Editing a minibinder against a phosphatase-like domain

The target is the beta-lactamase hydrolase-like protein phosphatase-like domain-containing protein from Alphaproteobacteria.

Target sequence: MADIRKVTESFAVAPQIDVDDFASIQEDGFKFIINNRPDEETFGQMPGATANAKATEFGMGYKAVPISGPGDFMKSMKALNDAIAESEGPVLAYCRSGTRSISLWSLAQVKIGAETPESAIEKAKMAGYDLSHLEPTLNQLAGSK

Starting binder: QVEIYQVKTKDKKKYDKLFKAILKILAEKESAEKKVKKIEKEAKKLGLTMKLIEEDPAEELSEVLGSSPIIILPLPDDEDDSLYLNIFRPKNQ

A model of the two together, with the target as the first chain:
Amino acid sequence: MADIRKVTESFAVAPQIDVDDFASIQEDGFKFIINNRPDEETFGQMPGATANAKATEFGMGYKAVPISGPGDFMKSMKALNDAIAESEGPVLAYCRSGTRSISLWSLAQVKIGAETPESAIEKAKMAGYDLSHLEPTLNQLAGSK
Amino acid sequence: QVEIYQVKTKDKKKYDKLFKAILKILAEKESAEKKVKKIEKEAKKLGLTMKLIEEDPAEELSEVLGSSPIIILPLPDDEDDSLYLNIFRPKNQ
Repeated sequence: MADIRKVTESFAVAPQIDVDDFASIQEDGFKFIINNRPDEETFGQMPGATANAKATEFGMGYKAVPISGPGDFMKSMKALNDAIAESEGPVLAYCRSGTRSISLWSLAQVKIGAETPESAIEKAKMAGYDLSHLEPTLNQLAGSK
Repeated sequence: QVEIYQVKTKDKKKYDKLFKAILKILAEKESAEKKVKKIEKEAKKLGLTMKLIEEDPAEELSEVLGSSPIIILPLPDDEDDSLYLNIFRPKNQ
């Protein structure tokens, strides 16, 4: 079973998921999966193509939005926000530990004013992730919208 | 155009000291260019190397930063014992 960490009513993150997790993810009501993990980071990692096929099998949308370097966070905010806005239900994003996924969520949502830096950090904390180190970045993005 | 500088270290104490120094430098009334030079100087004092890792001509990155000065994106790595600090500098600043 996936280790799903809810962030909001519409968004959750998880560590790397596997082929056996998709049925329970669908049963939990998720409608869209974002894969933030580049292929082949770890030997034996489920490939993105396999995740896409499994999501489709269970009637969920899928998008690969790989984060492999710092520039990818800035380039990927729109893709994350679009998935949340366009999905007909909750979105699940995953990477290796969930940290890249929830970090991207915080940056993307703050950039558009859907979260404040404080609310993003608090919601991440409730989901089990300490994003306090991102506060200066979140403050800069909040001021740039 | 945006330049991305990175400092990588496994030393948590040096990471924390540099991060605090960066926050002080960002609060100064200086150009982005002078701030980057000061950040590099602080890294060297700690025995750390700051490297230019990417010049991104993509308009998406410029659009996010606009005319903003330096954005620091610390990337904690729960699965790796390396710590990263990334400094984004718009070239027109």

All structures and binding effects here come from computation rather than measurement.

Q: In round one, what is the expected effect of the binder edit p.Ile72Val?

A: It is expected to enhance binding, and becomes the template, the design that further edits build on. This third-strand residue keeps its backbone hydrogen bond to target Thr137 and adds one to target Gln140. The smaller side chain may help the strand settle against the target helix.

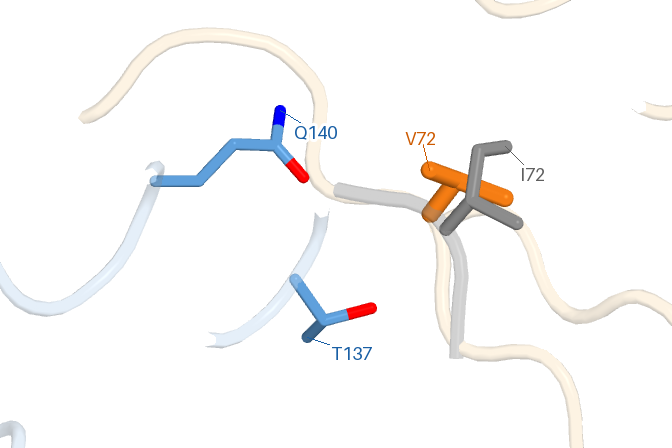
Edit p.Ile72Val beside target Thr137 and Gln140, with the old side chain gray, the new one orange and target residues blue. Dashes in these pictures mark polar contacts in a single prediction; a bond that most other predictions lack is treated as absent in the text.

Q: What happens if we go with p.Asn86Asp?

A: Predicted binding gets weaker, so the template stays. Both side chains rest against target Pro70 from the fourth strand, but binder Ile53 and Phe88 lose that proline. A negative charge probably suits this nonpolar patch poorly.

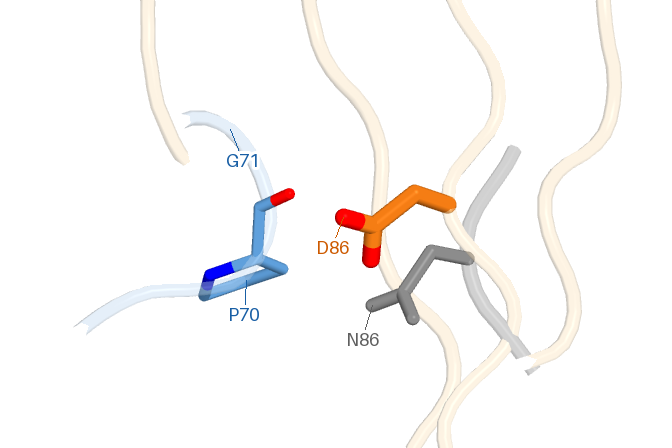
Edit p.Asn86Asp beside target Pro70 and Gly71.

Q: Are p.Ala58Ser, p.Leu61Ile, p.Ile71Met and p.Asp78Glu together predicted to strengthen or weaken binding?

A: They are predicted to strengthen it, and all enter the template. Binder Met71 extends its position's packing from target Gln140 to Thr137 and Leu141. In a binder loop, the longer Glu78 still hydrogen-bonds to target Ser97, and now lies against target Arg96 and forms a salt bridge with Arg100. Binder Ile61 retains target Met74 and Lys75, while binder Ser58 makes no lasting contact. Greater reach may help, but no single edit can take the credit.

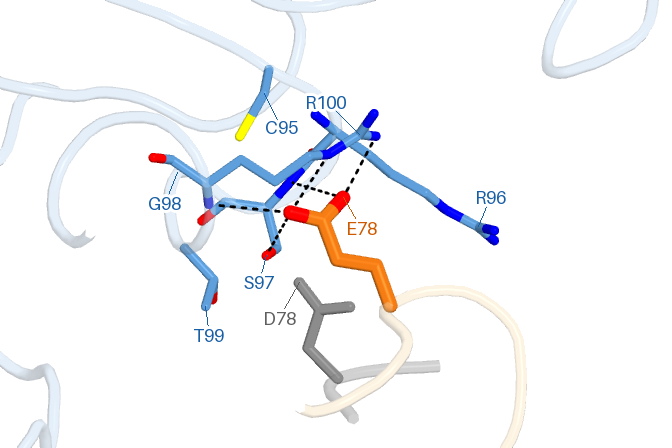
Edit p.Asp78Glu beside target Arg96, Ser97 and Arg100.

Q: Is p.Leu23Ile with p.Asp56Glu a gain-of-affinity pair?

A: No, it greatly reduces predicted affinity and is dropped. Binder position 23, in the first helix, still meets target Pro136, but position 56, in the second strand, loses its salt bridge to target Lys75. Either edit could be responsible.

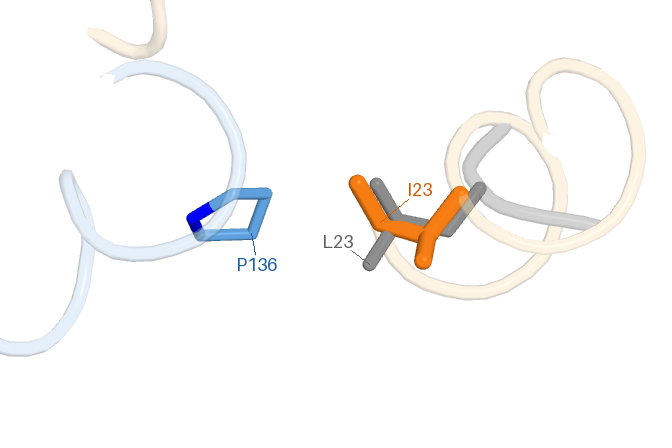
Edit p.Leu23Ile beside target Pro136.

Q: What effect should we expect from p.Ile70Val?

A: It is expected to enhance binding, and joins the template. This third-strand position keeps its backbone hydrogen bond to target Gln140. Elsewhere contacts are only lost, including binder Asp56's salt bridge to target Lys75, so they do not explain the gain.

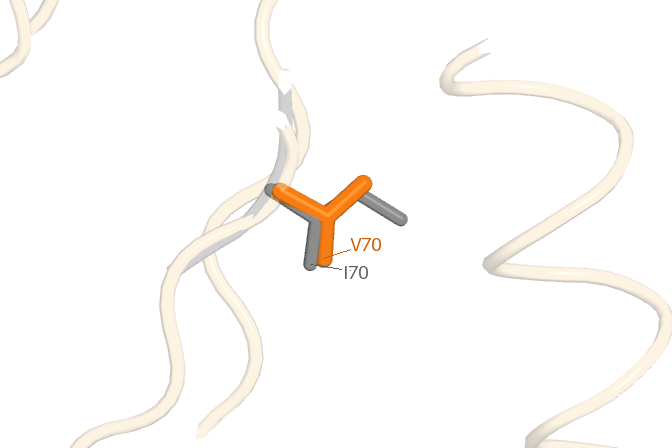
Edit p.Ile70Val, with no target residue near enough to draw.

Q: What happens with p.Leu26Phe and p.Asp56Glu?

A: Modelled binding gets much weaker, and neither is kept. In the binder's first helix, Phe26 loses leucine's faint contact with target Gln140, while binder Val72 loses its hydrogen bond to that glutamine. Binder Glu56 gains a salt bridge to target Lys75 this time, so a missing bridge cannot explain both setbacks involving it.

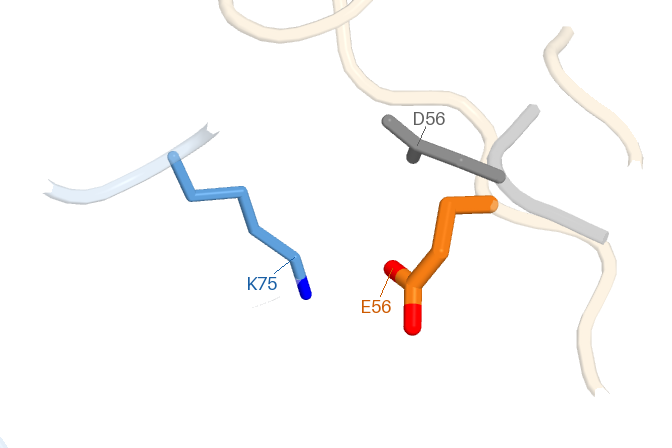
Edit p.Asp56Glu beside target Lys75.

Q: Is p.Lys29Gly predicted to strengthen or weaken binding?

A: Neither; predicted binding stays about the same, and the template stands. This binder loop position has no lasting target contact with either residue.

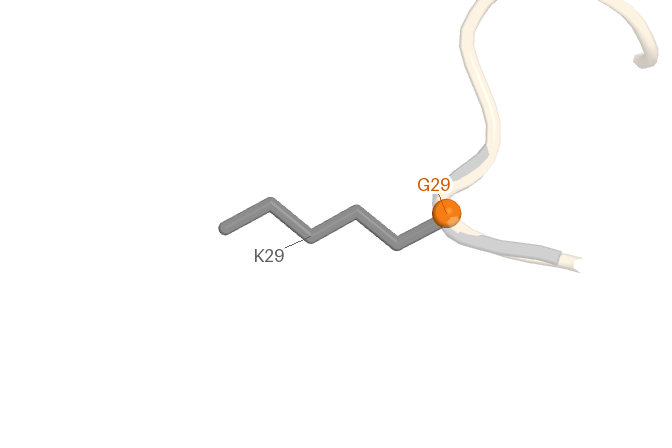
Edit p.Lys29Gly, with no target residue near enough to draw.

Q: Do p.Leu65Phe, p.Val70Ile, p.Leu75Ala and p.Glu78Pro together raise affinity?

A: No, computed affinity falls sharply, and all are discarded. Binder Ala75 gives up leucine's packing against target Pro70 and Phe73, and binder Pro78 loses glutamate's bonds to target Ser97 and Arg100, although binder Asp77 takes those up. Binder Phe65 has no stable target contact, and Ile70 reverses an earlier gain. Lost hydrophobic packing is a plausible cause, but this round cannot isolate it.

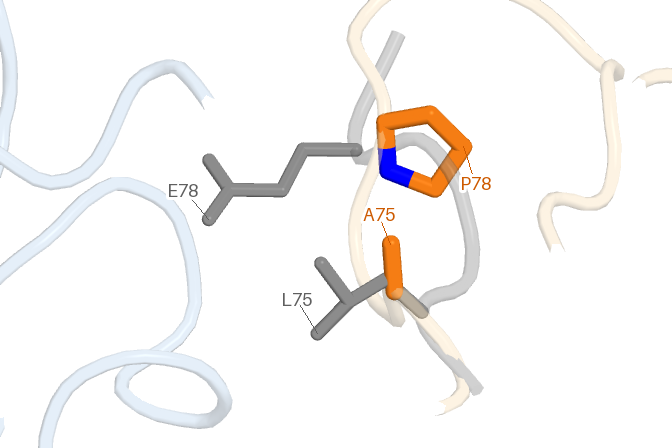
Edits p.Glu78Pro and p.Leu75Ala, with the old binder overlaid on the new pose.

Q: What is the expected effect of p.Phe19Trp?

A: It is expected to diminish binding, so the binder keeps Phe19. Either ring reaches target Pro136 from the first helix, but binder Leu73 trades target Pro70 for Met74 and Leu107. The bulkier ring may disturb how the surfaces fit.

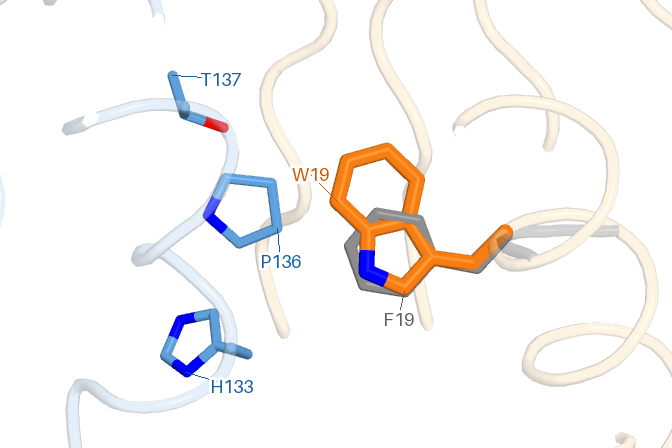
Edit p.Phe19Trp beside target His133, Pro136 and Thr137.

Q: What happens if we choose p.Ser68Asn and p.Pro90Asn?

A: Predicted binding improves, and both enter the template. Where serine only grazes target Gln140 and Ser144, the binder loop's Asn68 lies against Gln140 and hydrogen-bonds to its backbone. Binder position 90, in the fourth strand, holds no lasting target contact either way. The amide's reach at 68 is the more visible explanation, though it is not tested alone.

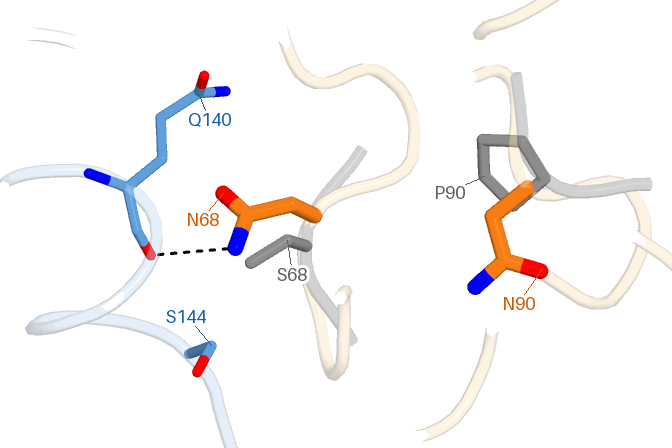
Edits p.Ser68Asn and p.Pro90Asn, with target Gln140 and Ser144.

Q: Are p.Asp56Ser, p.Asn68Tyr, p.Glu78Asp and p.Glu79Ile predicted to strengthen or weaken binding?

A: They are predicted to weaken it, and none is kept. Binder Tyr68 spreads over target Gln140, Gly143 and Ser144 but loses the hydrogen bond. Binder positions 78 and 79 both lose salt bridges to target Arg96, while position 56 still only brushes target Lys75. The added packing apparently cannot replace those polar bonds.

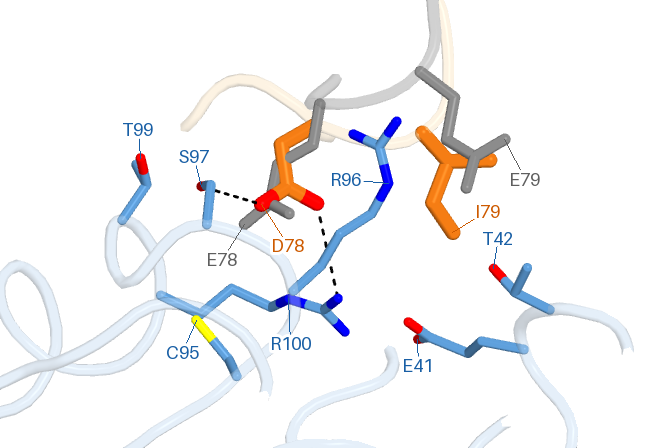
Edits p.Glu78Asp and p.Glu79Ile beside target Glu41, Arg96, Ser97 and Arg100.

Q: Is p.Glu78Asp alone a gain-of-affinity substitution?

A: No, predicted affinity is roughly unchanged, and the template keeps Glu78. The shorter aspartate loses bonds to target Arg96, Ser97 and Arg100, but binder Glu79 gains a salt bridge to Arg100. The neighbouring acid may compensate.

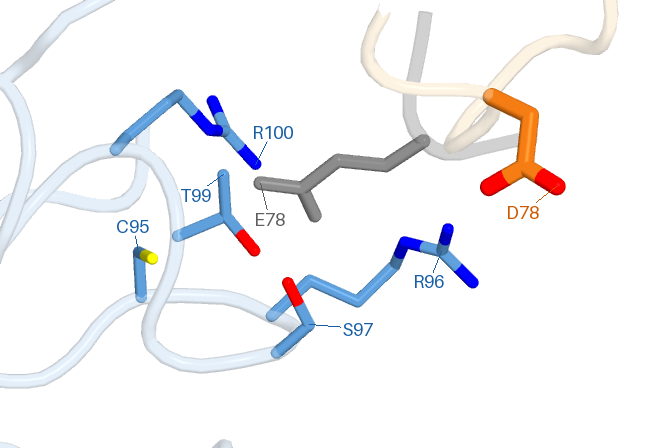
Edit p.Glu78Asp beside target Arg96, Ser97 and Arg100.

Q: What should we expect from p.Leu65Phe by itself?

A: It is expected to diminish binding, and is set aside. This third-helix position exchanges a glancing contact with target Ser144 for packing against target Met74. Meanwhile binder Asn68 and Met71 lose packing against target Gln140 and Thr137, respectively, suggesting that the ring unsettles its neighbours.

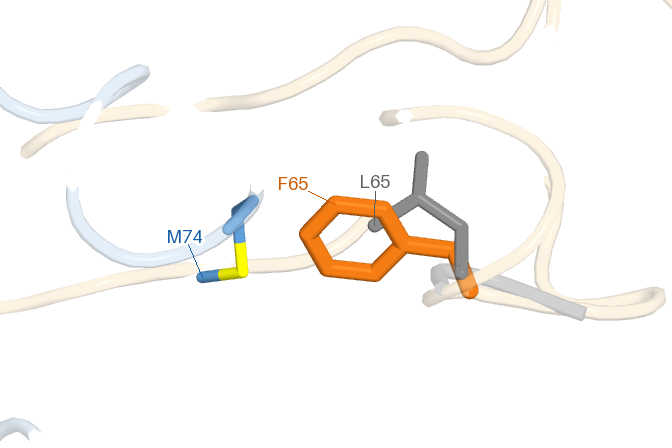
Edit p.Leu65Phe beside target Met74.

Q: What happens with p.Glu63Ala and p.Glu79Arg?

A: Modelled binding gets much weaker, so the template stays. Binder Ala63, in the third helix, loses a faint contact with target Lys111, binder Arg79 loses the salt bridge to target Arg96, and the binder shifts on the target. Repulsion between arginines is plausible, though the edits are not separated.

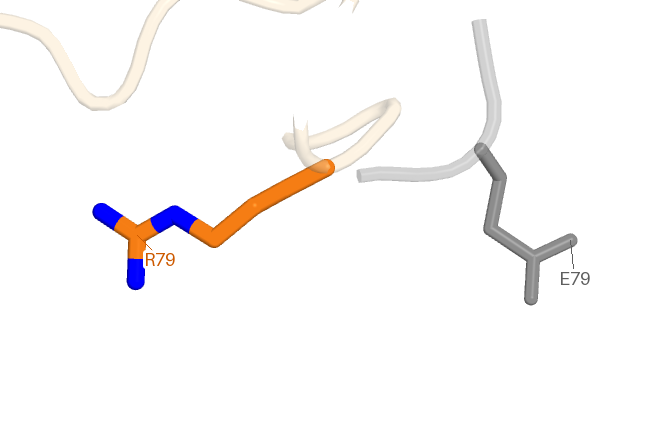
Edit p.Glu79Arg, with the old binder overlaid on the new pose.

Q: Are p.Ile61Phe, p.Asn68Ser, p.Met71Ile and p.Val72Ile predicted to strengthen or weaken binding?

A: They are predicted to weaken it, and are dropped. Binder Phe61 keeps the same target partners, and the other edits restore starting residues. Binder Ser68 loses the hydrogen bond to target Gln140, and binder Ile71 loses target Thr137 and Leu141, although Ile72 retains its backbone bonds. A looser hold on this target helix may be the cause.

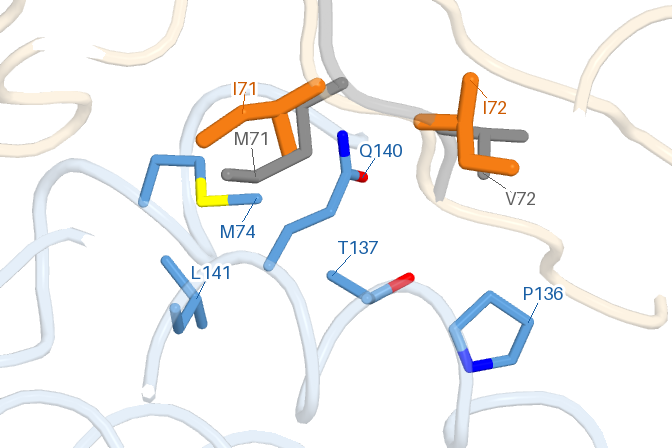
Edits p.Met71Ile and p.Val72Ile beside target Thr137, Gln140 and Leu141.

Q: Is p.Ser67Ala a gain-of-affinity substitution?

A: No, computed affinity is about the same, and serine stays. This binder loop residue skims target Gly143, Ser144 and Lys145, and alanine skims only Ser144, so the hydroxyl probably contributes little.

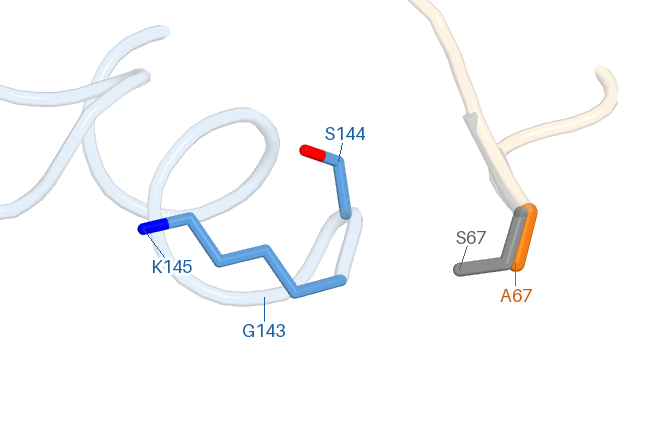
Edit p.Ser67Ala beside target Gly143, Ser144 and Lys145.

The best design is the template from round ten, carrying p.Ala58Ser, p.Leu61Ile, p.Ser68Asn, p.Ile70Val, p.Ile71Met, p.Ile72Val, p.Asp78Glu and p.Pro90Asn. It is predicted to bind far better than the start, with a confidently modelled interface.

Final binder: QVEIYQVKTKDKKKYDKLFKAILKILAEKESAEKKVKKIEKEAKKLGLTMKLIEEDPSEEISEVLGSNPVMVLPLPDEEDDSLYLNIFRNKNQ

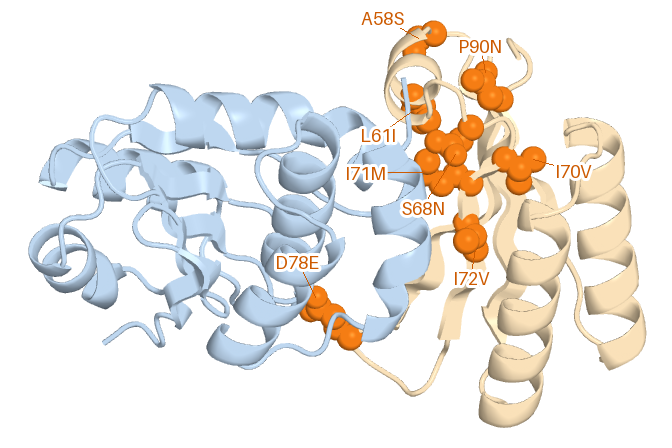
The final complex, with the target pale blue, the binder pale orange and side chains that differ from the start as orange spheres.

The predictions favor a binder strand whose backbone hydrogen-bonds to target Thr137 and Gln140, with valine preferred to isoleucine at binder positions 70 and 72. Binder Met71 and Asn68 add nonpolar reach and a hydrogen bond along that target helix, though their support comes from combined edits.

They also favor hydrophobic cover over target Pro70, Phe73 and Met74, supplied by binder Ile53, Ile61, Val64, Leu73, Leu75 and Phe88, and acids at binder positions 78 and 79 facing target Arg96 and Arg100. Either acid serves at 78 when Glu79 is present.

They disfavor aspartate at binder position 86 and the bulkier Trp19 and Phe65. Combined edits also argue, less directly, against glutamate at 56, alanine at 75 and a positive charge at 79.